Client: What is the target, and where does the binder sit?

Consultant: It is an Lrp/AsnC family transcriptional regulator from Myxococcia, possibly just one domain of it. The binder, a nanobody, is modelled against a site made of a helix, strands and nearby loops.

Client: Here is the target sequence: MAQRSYVLAGIEGSPDRADLARLVEQLLAIDDVAFAEPLVGQFDMLITLDTQKPLETVVKRLAEVKPLCNLVPLKANPVPPRERMHRNIEKIPLKP

And the starting nanobody: EVQLVESGGGLVQAGGSLRLSCVASGITVSDSNLAWYRQPPGNERDWVATIFESIIVYADSVKGRFTVSRDNAKNTLYLQMNSLEPEDTATYYCWDLFSNIWGQGTLVTVSS

Predicted structure:
């Protein structure tokens, strides 16, 4: 039923560590968000969702959170264990 | 090889409309995580919208004015732009997440 879902996001501006901590707290306050992790790379935040709501509804809510941008929703691809899961993580591209 | 080719840009007066196309090869548009970005003159590339399966999400600045759609038979992604403003002036790009391939872009100029 529920498929694991994620949102990759960018962050506008140049937030310092305190700004990032405050943004993480803001994201975790959203009921549908299970985890929020700042990243180094093409995207600045990985948001893990735990929700029964339609993914589109949750993604639209996240789009209202300043300074998030570059929102890319993802769903887990349930494939047989082995190379596929590891390689998919490695193929997440650097920032555009 | 993945290729994305944008078209449909041009000069339009404020309040006008344009529809951009992004013709894809090497990927299937219906199965892909795709996005529209734009680069205003002298500025960095800005996110416009993302489409993945039935999910479409827009940047606040374009919500209600721009609509993303696709034609799976033509393997083409569209961006319908209505109520255009001078600040929408930019080169518009489509982008595929998996391949990290960008199109060459299509220029939209909105005059007052």
């Amino acid at each position: 039923m529920a498929q694991r879902s994620y949102v990759l996001a960018g962050i506008e501006g140049s937030p310092d560590r305190a700004d990032l901590a405050r943004l993480v707290e803001q994201l975790l306050a959203i009921d549908d968000v299970a985890f929020a992790e700042p990243l180094v790379g093409q995207f600045d935040m990985l948001i893990t969702l735990d929700t029964q709501k339609p993914l589109e509804t949750v993604v639209k809510r996240l789009a209202e959170v300043k300074p998030l941008c570059n929102l890319v929703p993802l769903k887990a691809n349930p494939v047989p264990p082995r190379e596929r899961m590891h390689r998919n993580i490695e193929k997440i591209p650097l920032k555009p | 090889e993945v290729q994305l080719v944008e078209s449909g840009g041009g000069l339009v007066q404020a309040g006008g409309s344009l529809r951009l196309s992004c013709v894809a090869s090497g990927i299937t548009v219906s199965d892909s995580n795709l996005a529209w970005y734009r680069q205003p003159p002298g500025n960095e590339r800005d996110w416009v919208a993302t489409i993945f399966e039935s999910i479409i999400v827009y940047a606040d600045s374009v919500k209600g004015r721009f609509t993303v759609s696709r034609d799976n038979a033509k393997n083409t992604l569209y961006l319908q732009m209505n109520s255009l403003e001078p600040e929408d002036t930019a080169t518009y790009y489509c982008w595929d997440l998996f391949s990290n391939i960008w199109g060459q872009g299509t220029l939209v100029t909105v005059s007052s």

Consultant: Numbering runs sequentially along each chain, with no antibody scheme. All structures and outcomes here come from computation rather than experiment. Mutations are always in the nanobody, and each mutant is compared with the parent sequence, the best design so far.

Client: Thr50 in CDR2 hydrogen-bonds to the target's Leu71 backbone and touches its Val72. Leu97 in CDR3 grazes target Phe43, Val72 and Leu74. Does the nanobody bind better with T50L and L97S?

Consultant: No, worse by prediction. The mutant has no reliable placement. Leucine lacks threonine's hydroxyl and serine offers little hydrophobic surface, so either could be responsible.

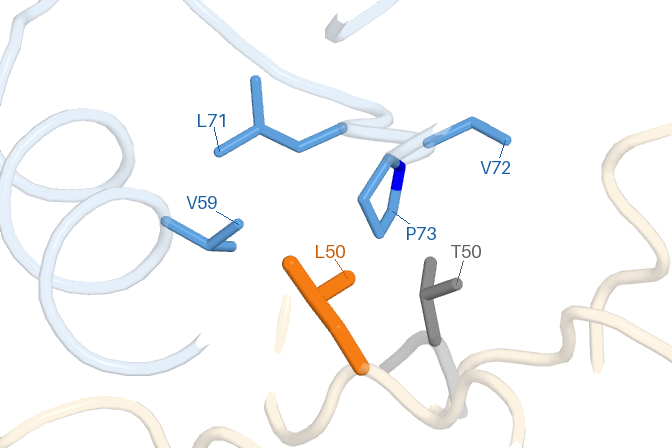
T50L beside target Leu71, Val72 and Pro73, with the old side chain gray, the new one orange and target residues blue. These views use one predicted model apiece and draw its polar contacts as dashes; the text counts only contacts that most of the models share.

Client: Trp95 in CDR3 rests against target Phe43. Verdict on W95V?

Consultant: Predicted to be detrimental. The complex becomes uncertain, perhaps because valine is too short to replace that aromatic contact.

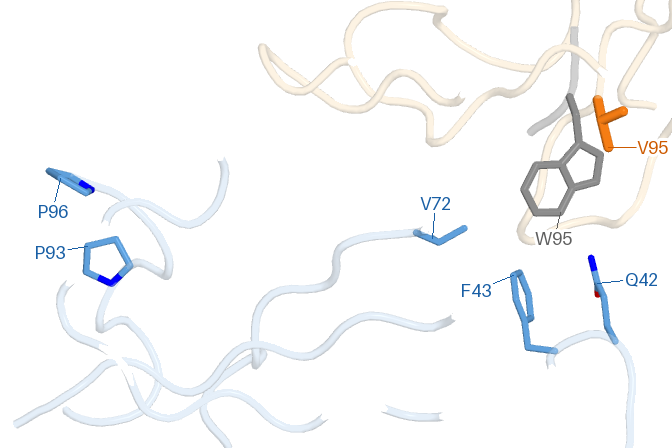
W95V with target Gln42, Phe43 and Val72.

Client: Is T50V, at the threonine bonded to the target's Leu71 backbone, a stronger binder than the parent sequence?

Consultant: No, it is predicted to be weaker, with no dependable binding mode. Valine has nearly threonine's shape, which suggests the hydroxyl matters.

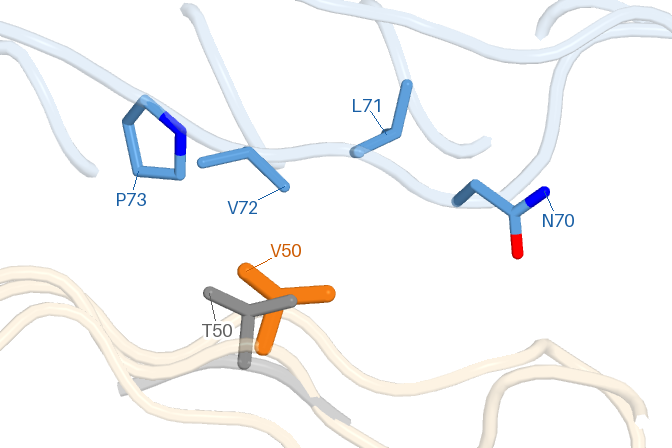
T50V overlaid on the parent's pose, with target Leu71, Val72 and Pro73.

Client: In CDR2, Phe52 lies against target Pro73, Leu74 and Lys75, and Val57 against target Val59 and Leu71. Do F52Y and V57T improve binding?

Consultant: No, the prediction is worse, and the placement is unclear. Both add a hydroxyl at largely nonpolar contacts, which may be costly, but their effects cannot be separated.

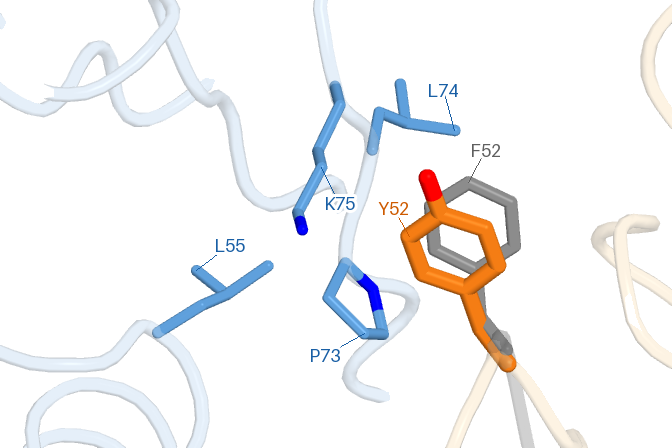
F52Y with target Pro73, Leu74 and Lys75.

Client: Ile55 in CDR2 contacts target Leu55, Glu56 and Pro73, while Asn100 in CDR3 skims target Gln42. Verdict on I55V with N100Q?

Consultant: Beneficial in the prediction, so this becomes the parent sequence. Val55 keeps those contacts and adds target Val59, while Gln100 still only brushes Gln42. Valine may fit the helix more snugly, but neither mutation can take the credit alone.

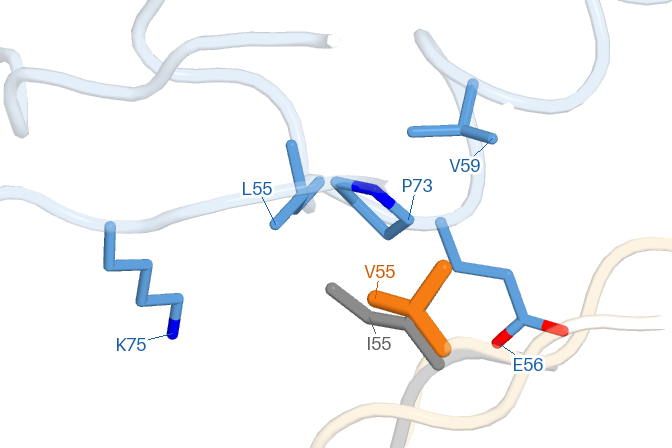
I55V with target Leu55, Glu56, Val59 and Pro73.

Client: Leu97 now only grazes target Val72 and Leu74. Is the L97F mutant a stronger binder?

Consultant: Yes, it is predicted to be far stronger, and it is carried forward. Phe97 nestles against target Leu8, Phe43, Val72 and Leu74, apparently covering a hydrophobic patch that leucine hardly reaches. The nanobody's Ile56 also gains a backbone hydrogen bond to target Glu56.

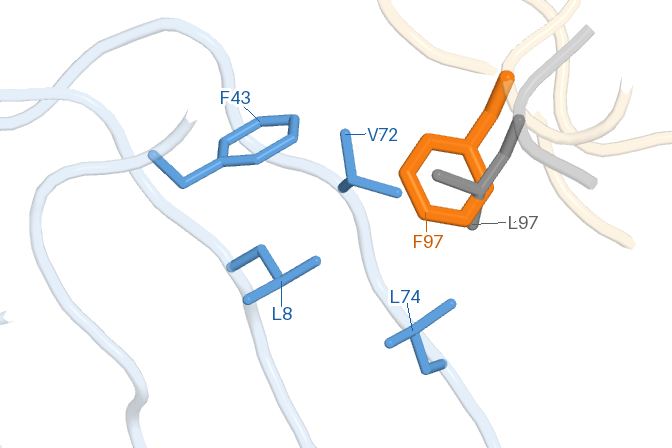
L97F with target Leu8, Phe43, Val72 and Leu74.

Client: Asp31 in CDR1 has no lasting target contact, and Phe97 covers that patch. Is binding better with D31Y and F97L?

Consultant: No, it is computed to be far worse. Tyr31 makes no stable contact either, Leu97 keeps only target Val72, and the backbone bond to target Glu56 disappears. Since this reverses the previous gain, losing the ring is the likely cause.

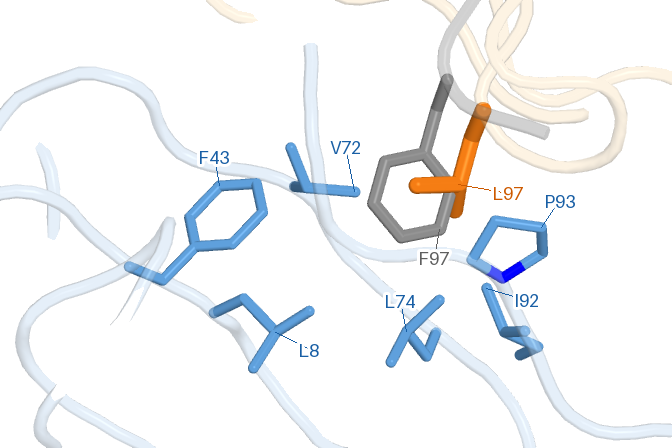
F97L with target Leu8, Phe43, Val72 and Leu74.

Client: Thr50 bonds to target Leu71 and now touches Pro73. Val55 meets target Leu55, Glu56, Val59 and Pro73. Verdict on T50I with V55R?

Consultant: Highly detrimental, by prediction. No credible complex emerges. Isoleucine removes the hydroxyl and arginine brings a long, charged chain to a compact contact, and either might be enough.

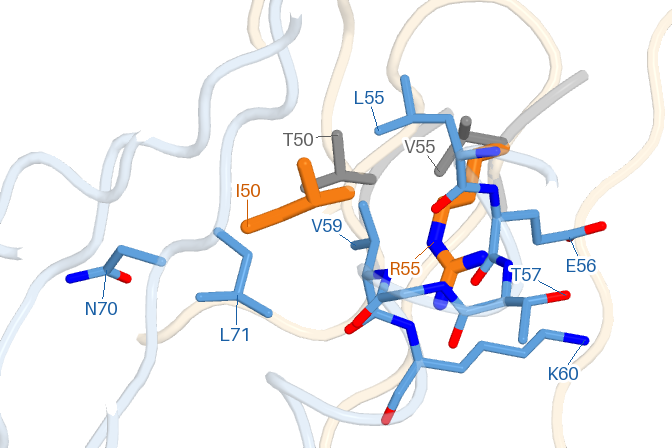
V55R and T50I overlaid on the parent's pose, with target Leu55, Glu56, Val59 and Leu71.

Client: In CDR2, Ile56 has its backbone bond to target Glu56, and Tyr58 lightly touches target Ala63. Is the I56H, Y58V mutant stronger than the parent sequence?

Consultant: Yes, it is predicted to be stronger and becomes the new parent. His56 keeps the backbone bond and adds a side-chain hydrogen bond to Glu56, while Val58 stays marginal. The nanobody's Val57 gains contact with target Lys60, and its Lys63 forms a salt bridge with target Glu64. Histidine plausibly suits the acidic partner, though Y58V may contribute.

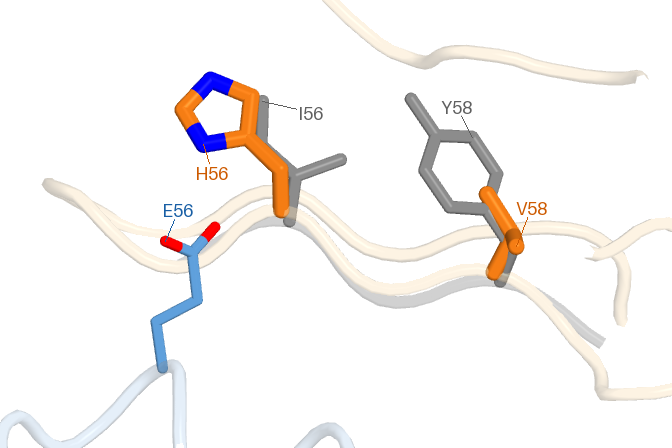
I56H and Y58V with target Glu56.

Client: Glu53 in CDR2 forms a salt bridge with target Lys75, and His56 bonds to target Glu56. Do E53T and H56D improve binding?

Consultant: No, predicted binding is much worse, with no trustworthy pose. Threonine gives up the salt bridge and aspartate puts an acid beside an acid, so both may hurt.

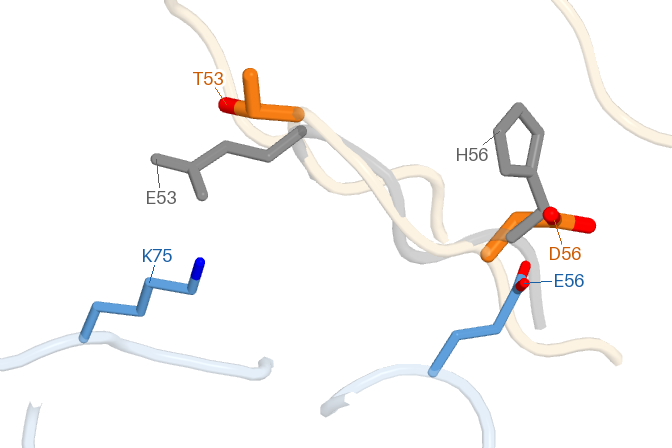
E53T and H56D overlaid on the parent's pose, with target Glu56 and Lys75.

Client: Phe52 sits against target Pro73 and Leu74. Verdict on F52E?

Consultant: Predicted to be strongly detrimental. The nanobody finds no convincing position, probably because a carboxylate cannot replace a ring on this nonpolar surface.

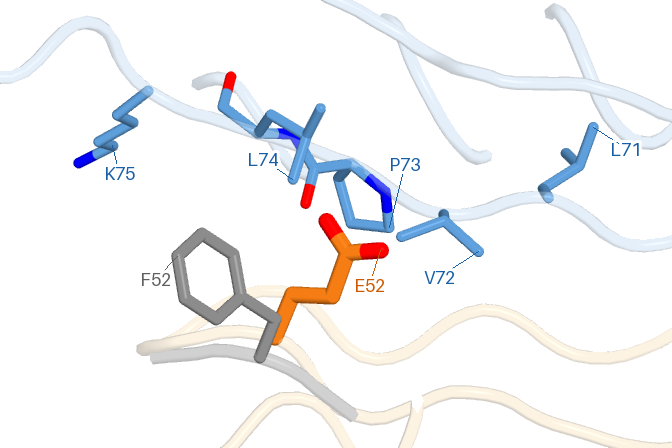
F52E overlaid on the parent's pose, with target Pro73, Leu74 and Lys75.

Client: Ser54 in CDR2 just brushes target Glu56. Is the S54N mutant a stronger binder?

Consultant: No, it is equivalent in the prediction, so the parent stays. Asparagine is just as peripheral, which may explain the tolerance.

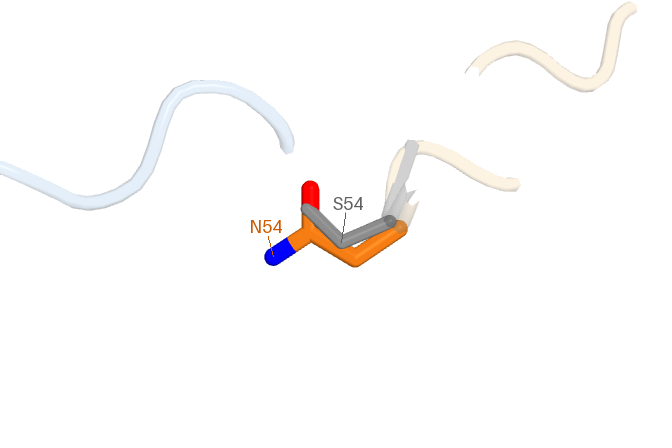
S54N, with no target residue close enough to be drawn.

Client: Val55 contacts target Leu55, Glu56, Val59 and Pro73. Is binding better with V55I?

Consultant: No, it is expected to be about the same, and valine stays. Isoleucine makes the same contacts, so either seems to fit. That hints that N100Q helped in the earlier pair, although the surrounding sequence has since changed.

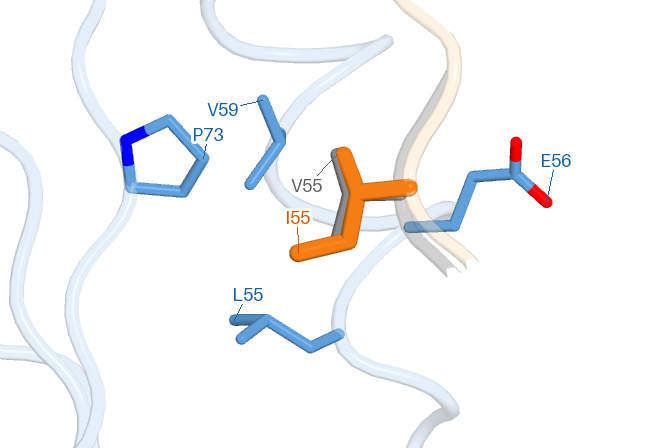
V55I with target Leu55, Glu56, Val59 and Pro73.

Client: Val57 touches target Val59 and Lys60, and Gln100 now hydrogen-bonds to target Gln42. Verdict on V57L with Q100R?

Consultant: Very detrimental, as modelled, and the binding mode is unresolved. Leucine may crowd the helix, or arginine may disrupt the bond to Gln42.

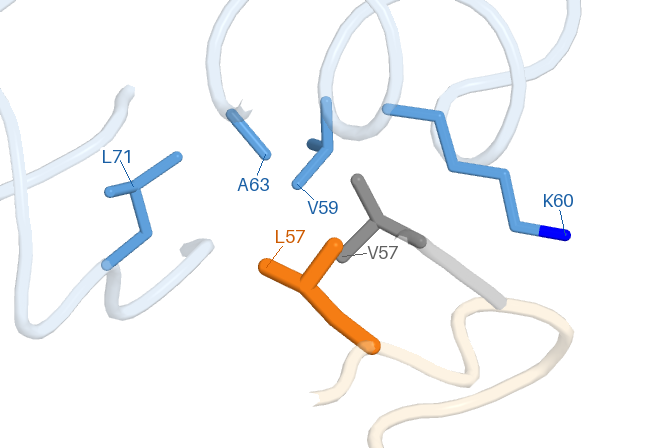
V57L with target Val59, Lys60, Ala63 and Leu71.

Client: Asn33 in CDR1 hydrogen-bonds to the target's Pro73 backbone, and Phe52 covers target Pro73 and Leu74. Is the N33S, F52N mutant stronger?

Consultant: No, it is predicted to be far weaker. Ser33 only grazes target Val72, while Asn52 takes over the bond to Pro73. The nanobody's Ser54 gains a hydrogen bond to target Lys75, but Thr50 loses its packing with Pro73 and Glu53 its packing with Lys75. The new bonds apparently cannot repay those losses and the missing ring.

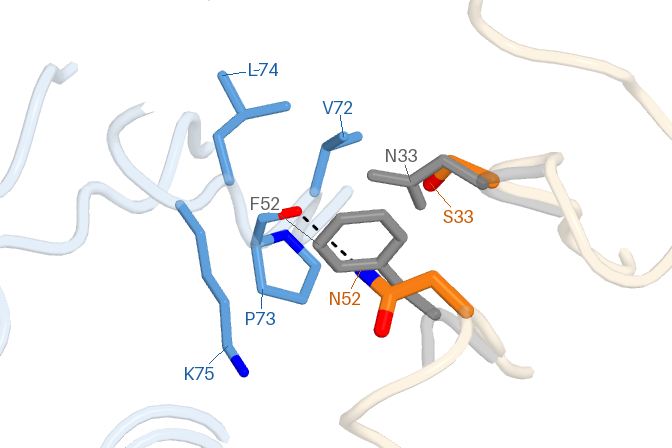
F52N and N33S with target Val72, Pro73, Leu74 and Lys75.

Client: Val29 in CDR1 has no persistent target contact, and Val57 meets target Val59 and Lys60. Do V29I and V57T improve binding?

Consultant: No, the prediction is worse. Ile29 remains out of contact and Thr57 keeps valine's partners, but His56 loses its hydrogen bonds to target Glu56. Threonine may unsettle its neighbor, though an indirect effect of V29I is possible.

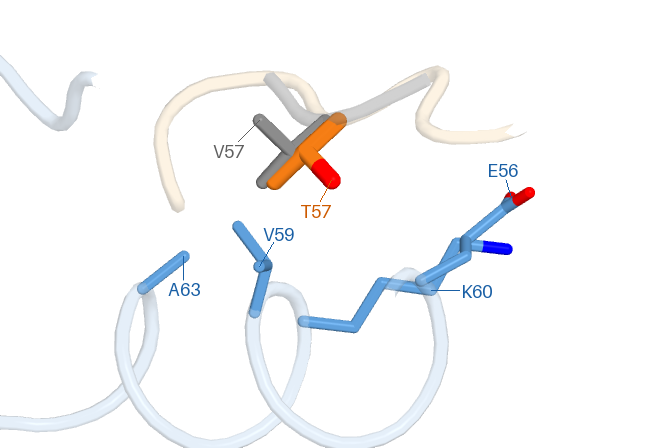
V57T with target Glu56, Val59 and Lys60.

Client: Thr50 bonds to the target's Leu71 backbone, and Ser54 skims target Glu56. Verdict on T50D with S54L?

Consultant: Severely detrimental by prediction, with no settled pose. Aspartate normally cannot donate a hydrogen bond as threonine does, and burying its charge is costly. Leucine's part is unknown.

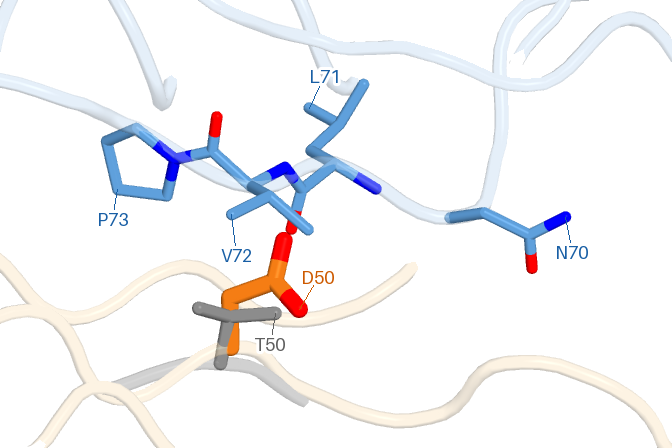
T50D overlaid on the parent's pose, with target Leu71, Val72 and Pro73.

Client: Val55 lies between the target's helix and its Pro73. Is V55Y stronger than the parent sequence?

Consultant: No, it is predicted to be much weaker, and its placement is unreliable. A space that accepts valine or isoleucine is probably too tight for tyrosine.

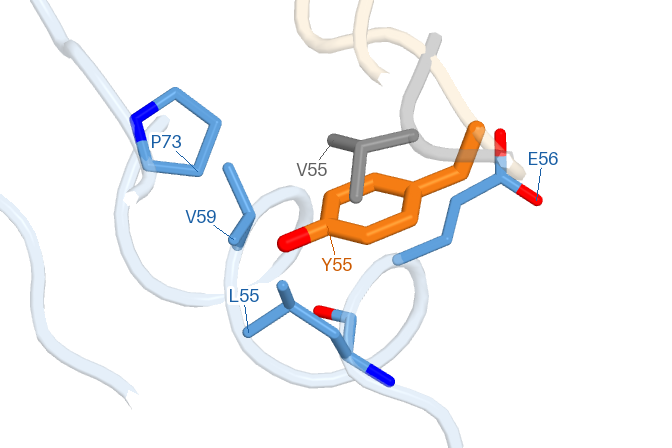
V55Y overlaid on the parent's pose, with target Leu55, Glu56, Val59 and Pro73.

Client: Phe98 in CDR3 has no regular contact with the target. Is binding better with F98Y?

Consultant: No, predicted binding is about the same, and the parent is kept. Tyrosine makes no lasting contact either, so its hydroxyl presumably has little to act on.

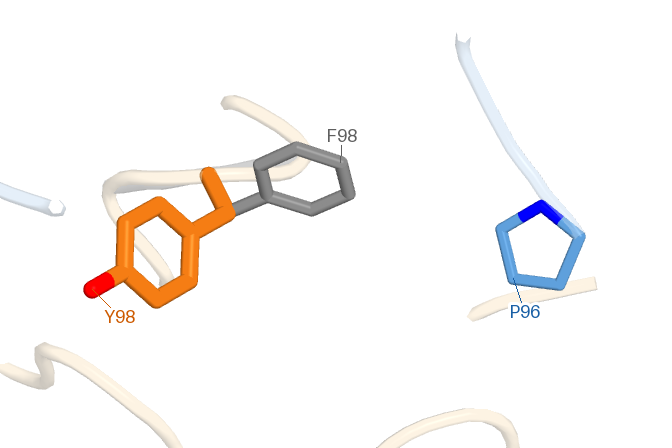
F98Y with target Pro96.

Client: Which design is best overall?

Consultant: The one carrying I55V, I56H, Y58V, L97F and N100Q. It is predicted to bind far better than the start, with a confidently modelled interface.

Its sequence is: EVQLVESGGGLVQAGGSLRLSCVASGITVSDSNLAWYRQPPGNERDWVATIFESVHVVADSVKGRFTVSRDNAKNTLYLQMNSLEPEDTATYYCWDFFSQIWGQGTLVTVSS

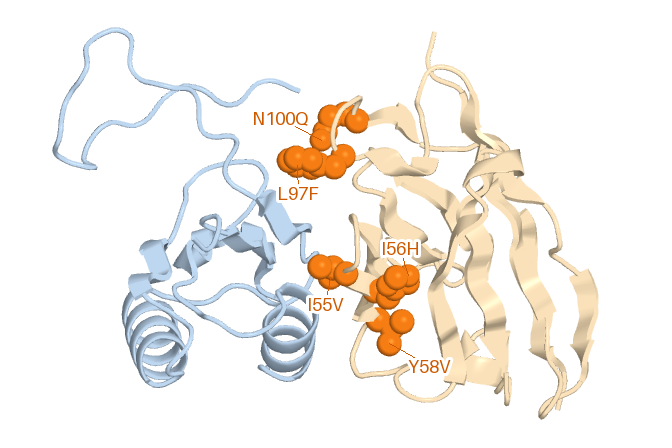
The final complex, with the target pale blue, the nanobody pale orange and side chains that differ from the start as orange spheres.

Client: So what does this target want from a binder?

Consultant: The predictions most clearly favor phenylalanine at nanobody position 97, covering target Leu8, Phe43, Val72 and Leu74. Along the target's strand, they favor Thr50 with its hydroxyl for the Leu71 backbone and Phe52 against Pro73 and Leu74. Trp95 is also worth keeping. Against the helix, they favor valine or isoleucine at 55 and, less certainly, valine at 57.

The favored design also pairs the nanobody's Asn33 with the target's Pro73 backbone, Glu53 with Lys75, His56 with Glu56 and Gln100 with Gln42, though none was changed alone. In the framework, Tyr37 and Trp47 meet the target around Asn70, while Asp60 and Lys63 form salt bridges with target Lys66 and Glu64. These framework positions are untested.

Conservative changes at 54 and 98 make little predicted difference. The predictions argue against replacing Thr50, putting polar or charged residues at 52, adding bulk at 55 and shrinking 95 or 97.